# Fitting a nanobody to a plant MORF domain

A binder that covers greasy side chains must also satisfy the charges and backbone groups around them, which lose their water as the surfaces meet. The target here, a MORF/ORRM1/DAG-like MORF domain-containing protein from flowering plants (Mesangiospermae), poses this problem with hydrophobic strands bordered by loops bearing charged residues. The binder is a nanobody. All structures and binding effects below are computed estimates, and none has been tested by experiment.

Target sequence, possibly one domain of the protein: MAPVFPGCDYEHWLIVMDKPGGEGATKQEMIDCYIKTLAKVVGSEEEAKKKIYNVSCERYFGFGCEIDEETSNKLEGLPGVLFVLPDSYVDPEYKDYGVELFVNGEIFQRSPE

Starting nanobody: QVQLQESGGGLVQPGGSLRLSCAASGRTFNILTMSWFRQAPGKEREFVAVALWRSDGPFYADSVQGRFTVSRDDAKNTVYLQMNSLKPEDTAVYYCAIKIRRGSDGYDTYWGQGTQVTVSA

Numbering is sequential along each chain, without an antibody scheme. At the start, the binder's CDR1, CDR2 and framework cover target strand residues L14, V16, L82, F83 and L85, while its R54 and R101 pair with target D18. Each trial mutates the best design so far and is compared with it.

## 1. G57A

G57A, in CDR2, is computed to be favorable and is kept. The glycine has no steady contact, whereas alanine rests against target Y97. Binder S55 leaves target Y60, and binder D56 loses a backbone hydrogen bond to target R59. The added packing, or a less flexible loop, may outweigh these losses.

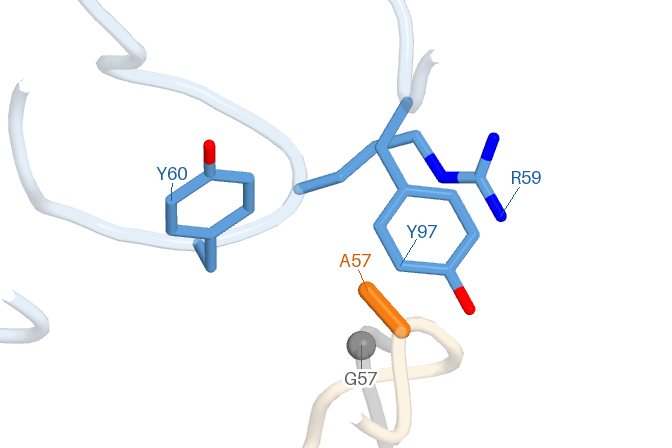
G57A near target R59, Y60 and Y97, with the old side chain gray, the new one orange and target residues blue. Throughout, dashed lines are the polar contacts of just the one model drawn; the description keeps to bonds found in a majority of the models.

## 2. L32K + D108E

With L32K + D108E, the modelled interface improves, and both are carried forward. In CDR1, lysine retains leucine's contact with target L82 and adds a salt bridge to D18, suiting a border between nonpolar and acidic surfaces. Position 108 in CDR3 has no steady contact either way. The framework also gains contacts with target P3 and V4, so lysine's share of the benefit is uncertain.

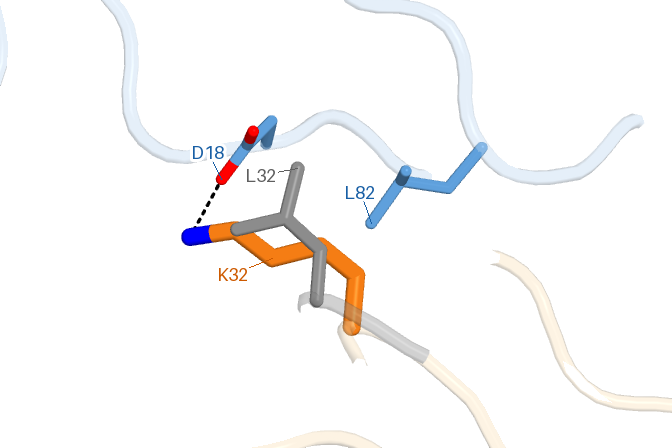
L32K beside target D18 and L82.

## 3. S55N + F59Y

S55N + F59Y scores far below the best design so far, and no reliable binding pose emerges. Before these CDR2 mutations, S55 hydrogen-bonds to the backbone of target R59, and F59 lies against target L14, Y60, L85 and V90. A hydroxyl may be costly in that hydrophobic patch, but asparagine could also be responsible.

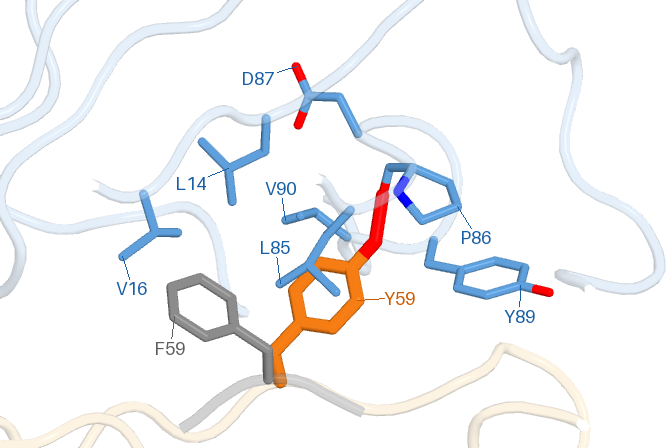
F59Y with target L14, V16, L85, Y89 and V90.

## 4. T33K + F59Y

T33K + F59Y is computed to be strongly unfavorable, again without a dependable pose. Lysine puts a long, charged side chain where CDR1's T33 touches target L82 and F83. The recurrence of F59Y casts suspicion on tyrosine without isolating it.

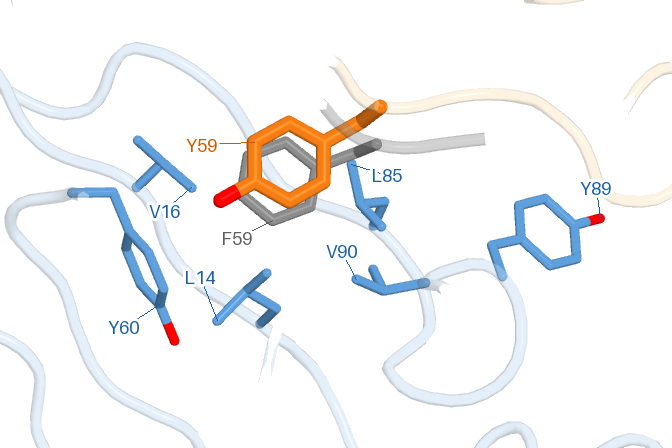
F59Y among target L14, Y60, L85 and V90.

## 5. V50F + S55A + P58N + Y107I

Under V50F + S55A + P58N + Y107I, the modelled interface deteriorates sharply. In CDR2, F50 extends valine's contact with target F83 to V16 and L85, A55 gives up the hydrogen bond to target R59, and N58 replaces packing against target Y94 with a backbone hydrogen bond. In CDR3, I107 keeps target G80 but loses D18 and L82. The framework's hold on target P3 and V4 also goes, and the broader hydrophobic contact evidently does not compensate.

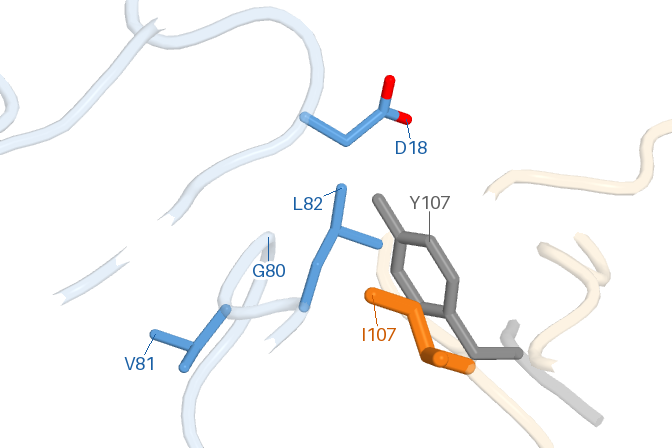
Y107I near target D18, G80, V81 and L82.

## 6. K32H + Y107K

K32H + Y107K scores far below the best design so far and cannot be placed reliably on the target. Both original residues touch target D18 and L82. Histidine, shorter and mostly neutral, probably cannot sustain K32's salt bridge, while lysine lacks Y107's ring; their separate costs are unknown.

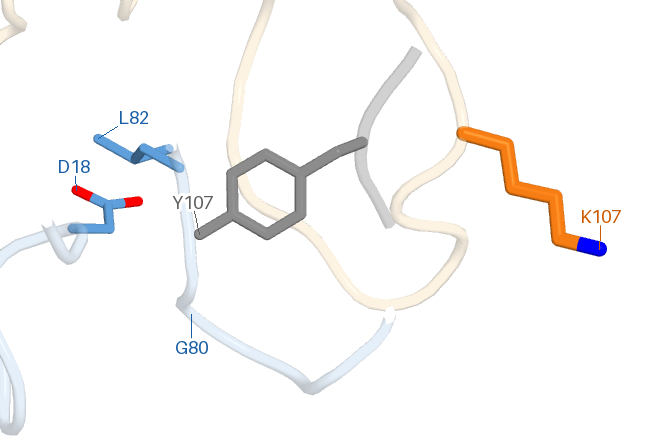
Y107K, laid onto the earlier design's pose, beside target D18, G80 and L82.

## 7. K32R + V50Y + D56E + K99L

The combination K32R + V50Y + D56E + K99L is computed to be highly unfavorable, and its pose is uncertain. K32R and D56E preserve the charges that pair with target D18 and R59, but lengthen their reach. V50Y adds bulk at target F83, and K99L removes a CDR3 amine at the target L82 backbone. No single cause can be assigned.

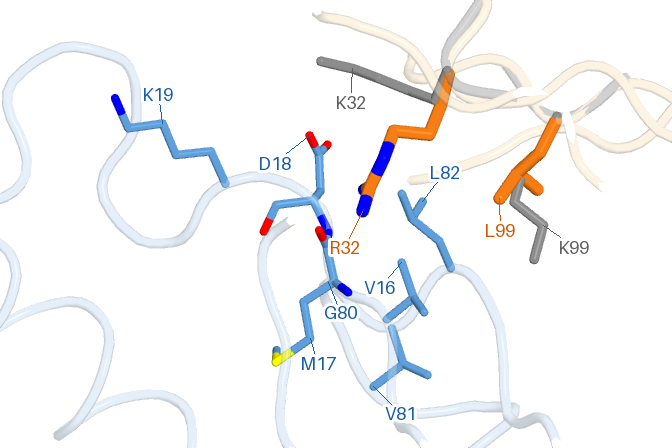
K32R and K99L, laid onto the earlier design's pose, near target D18, V81 and L82.

## 8. D56E + F59A

D56E + F59A scores below the best design so far. Glutamate keeps the salt bridge to target R59 but loses the backbone hydrogen bond to Y94. Alanine touches only target Y89, abandoning L14, Y60, L85 and V90. Despite new framework contacts with target F83, the uncovered patch and lost hydrogen bonds plausibly explain the decline.

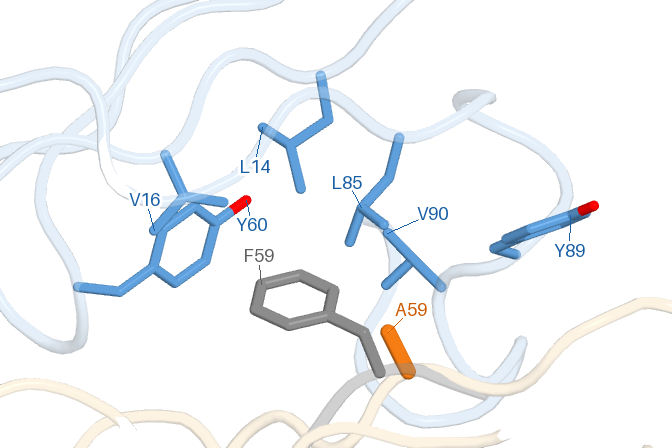
F59A facing target L14, Y60, L85, Y89 and V90.

## 9. K32R + F59Y

With K32R + F59Y, the modelled interface deteriorates. Arginine reproduces lysine's contacts with target D18 and L82. Tyrosine keeps target L14, L85 and V90 but exchanges Y60 for F83. Thus Y59 can be accommodated, although all three variants carrying it fare worse than their phenylalanine parent.

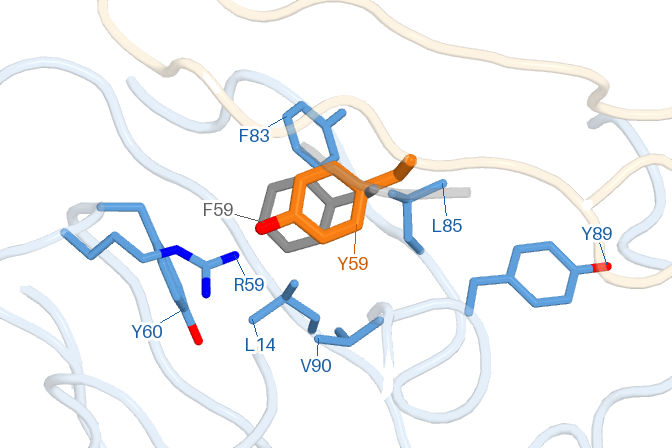
F59Y with target L14, Y60, F83, L85 and V90.

## 10. R54S + P58K

R54S + P58K scores above its parent and becomes the best design so far. By now R54 has no steady target contact, and serine makes none. K58 gives up proline's contact with target Y94 and only grazes D91, while binder A57 gains target Y60. CDR2 may settle differently, but the contacts do not clearly explain the gain.

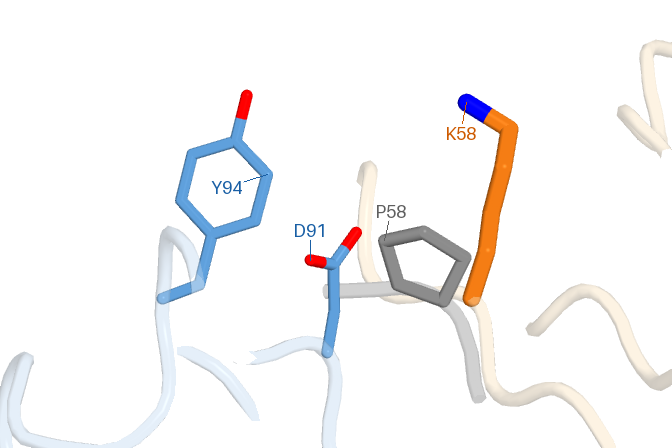
P58K near target D91 and Y94.

## 11. T33N + L52E + F59W + Y107L

T33N + L52E + F59W + Y107L is computed to be strongly unfavorable, and the binder shifts. N33 leaves target L82 and F83 to hydrogen-bond with E76, and L107 moves to target N73, E76 and G77. In CDR2, E52 brings charge against target F83 and loses V16, while W59 gains target V16 but loses V90. Binder K99 also loses its backbone partner, so the new contacts come at the expense of established ones.

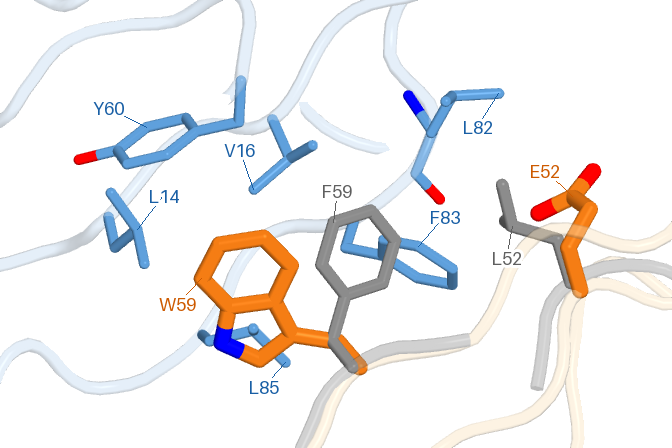
F59W and L52E near target L14, V16, Y60, F83 and L85, with the old binder laid onto the new pose.

## 12. Y107N

Y107N scores about level with the best design so far and is not adopted. Tyrosine's hydrogen bond to target D18 and its packing with G80 and L82 give way to a hydrogen bond with the V81 backbone. CDR2 also gains contacts with target Y94. The ring appears dispensable when other contacts replace it.

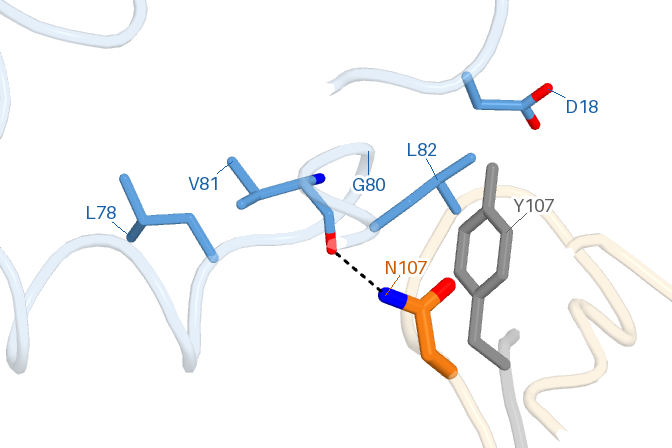
Y107N beside target D18, G80, V81 and L82.

## 13. L52W

With L52W alone, the modelled interface deteriorates severely. Leucine touches target V16 and F83; tryptophan keeps V16, reaches Y60, F61 and L82, and hydrogen-bonds to the M17 backbone. However, the binder shifts, pulling its K32 off target D18 and L82 and bringing its D62 near the like-charged target D87. The indole seems too large for the original arrangement.

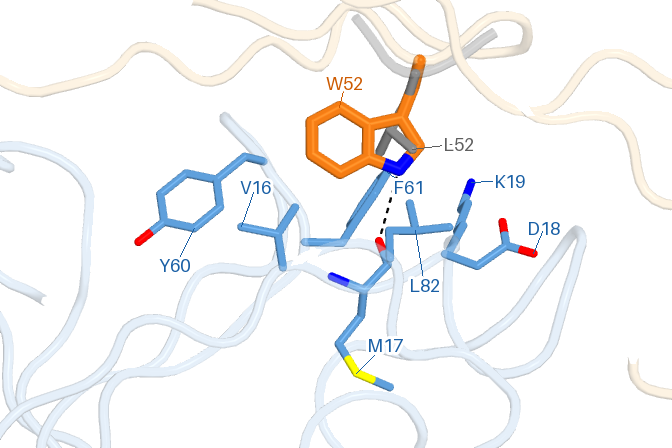
L52W near target V16, M17, Y60, F61 and L82, with the old binder laid onto the new pose.

## 14. V50T

V50T is computed to be roughly neutral and is not kept. Threonine has nearly valine's shape and maintains the contact with target F83, suggesting that a small polar group is tolerable here.

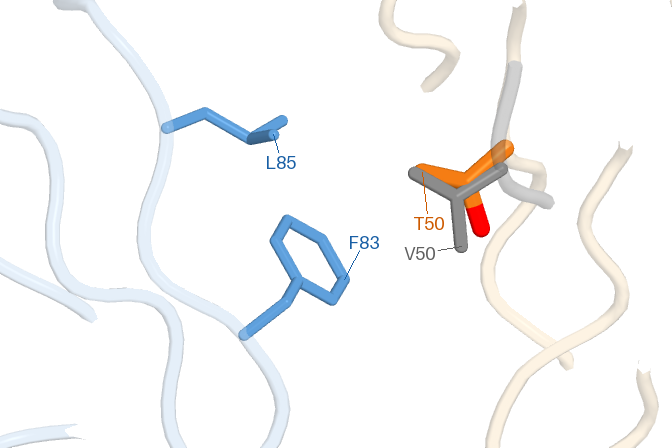
V50T beside target F83 and L85.

## 15. S55Y + F59D

S55Y + F59D scores far below the best design so far, with no trustworthy pose. Tyrosine adds bulk where serine bonds to the target R59 backbone. Aspartate replaces the ring covering target L14, Y60, F83, L85 and V90 with a charge that would be costly to bury. Either mutation could contribute.

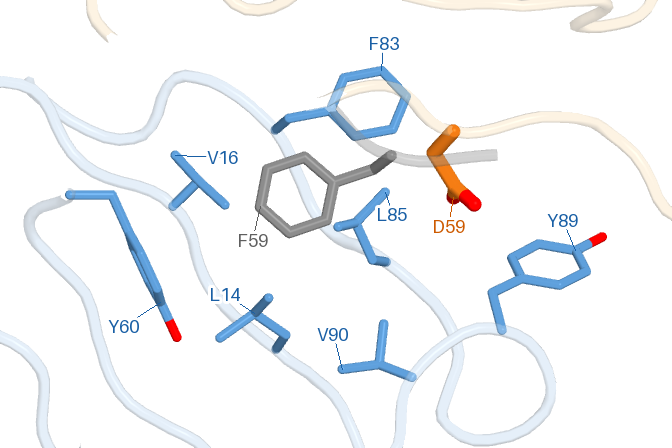
F59D facing target L14, Y60, F83, L85 and V90.

## 16. V50L

V50L leaves the computed result essentially unchanged, so valine stays. Leucine likewise touches target F83. Binder F37 gains target F83 and binder D56 gains target Y94, but these additions bring no net benefit.

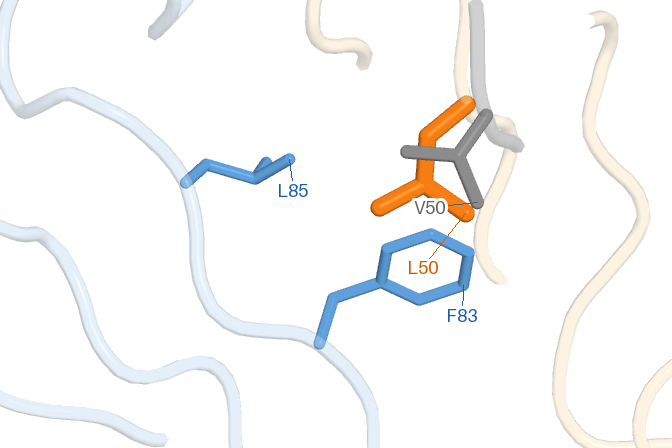
V50L beside target F83 and L85.

## 17. F29D + W53V + D105G + G106V

F29D + W53V + D105G + G106V is computed to be favorable, and all four are kept. These positions span the three CDRs and have no steady target contacts beforehand; afterward, only G105 brushes target P79. Binder L52 gains target Y60, while A57 and K58 engage target Y94. An indirect effect on loop shape is plausible, but no single mutation can be credited.

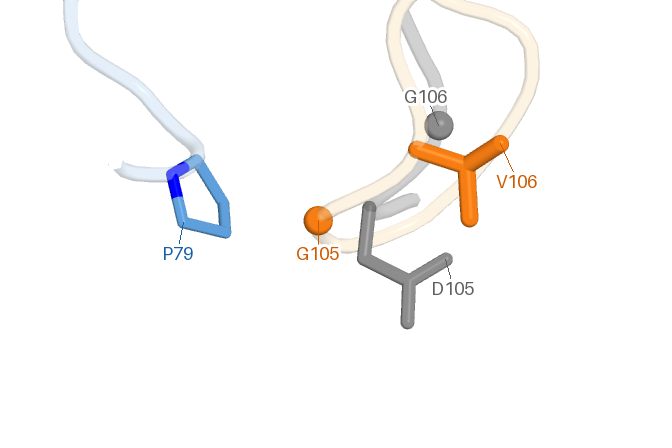
D105G and G106V near target P79.

## 18. K99L

K99L scores far below the best design so far and yields no credible pose. Lysine both lies against target L82 and hydrogen-bonds to its backbone. Leucine offers nonpolar surface but no side-chain donor, suggesting that this bond anchors CDR3. The same loss may contribute to the outcome of trial 7.

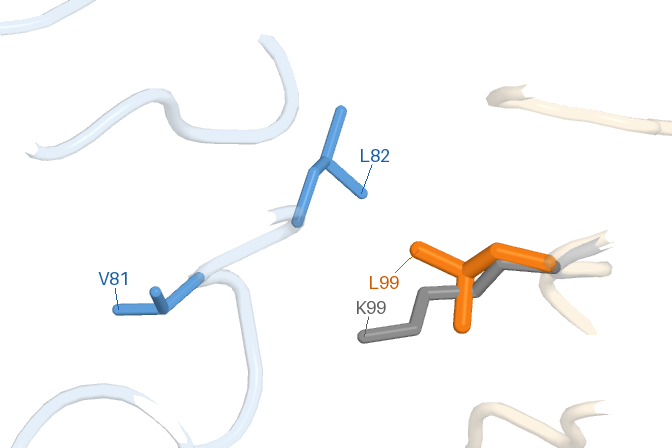
K99L, laid onto the earlier design's pose, beside target V81 and L82.

## What this target wants from a binder

The best design overall comes from trial 17 and carries F29D, L32K, W53V, R54S, G57A, P58K, D105G, G106V and D108E. It scores far above the start, and its interface is predicted with confidence.

Final nanobody: QVQLQESGGGLVQPGGSLRLSCAASGRTDNIKTMSWFRQAPGKEREFVAVALVSSDAKFYADSVQGRFTVSRDDAKNTVYLQMNSLKPEDTAVYYCAIKIRRGSGVYETYWGQGTQVTVSA

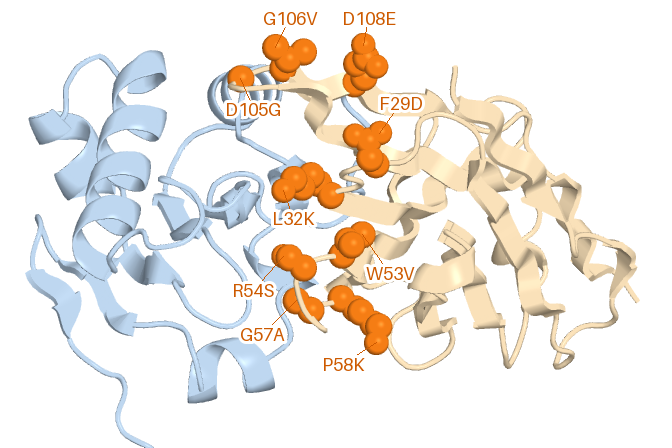
The final complex, with the target pale blue, the binder pale orange and side chains that differ from the start as orange spheres.

The predictions favor a closely fitted hydrophobic center. Binder F59 covers the patch around target L14, Y60, L85 and V90; every replacement fares worse, though none is tested alone. Binder L52 suits target V16 and F83, while position 50 accepts valine, threonine or leucine. Binder T33 covers target L82 and F83, and alanine is preferred to glycine at 57. Framework residues, notably F47, extend the interface to the target's N-terminus and Y89.

At the rim, the models favor matched polar partners: binder K99 at the target L82 backbone, K32 and R101 at target D18, and S55 and D56 at target R59. Position 107 accepts tyrosine or asparagine, each making a hydrogen bond.

The clearest predicted liabilities are tryptophan at 52 and leucine at 99. Aromatics at 50 and charges at 33, 52 or 59 also look risky, though they appear only in combinations. Extra contacts are worth little in these models if they displace the binder from the ones it already has.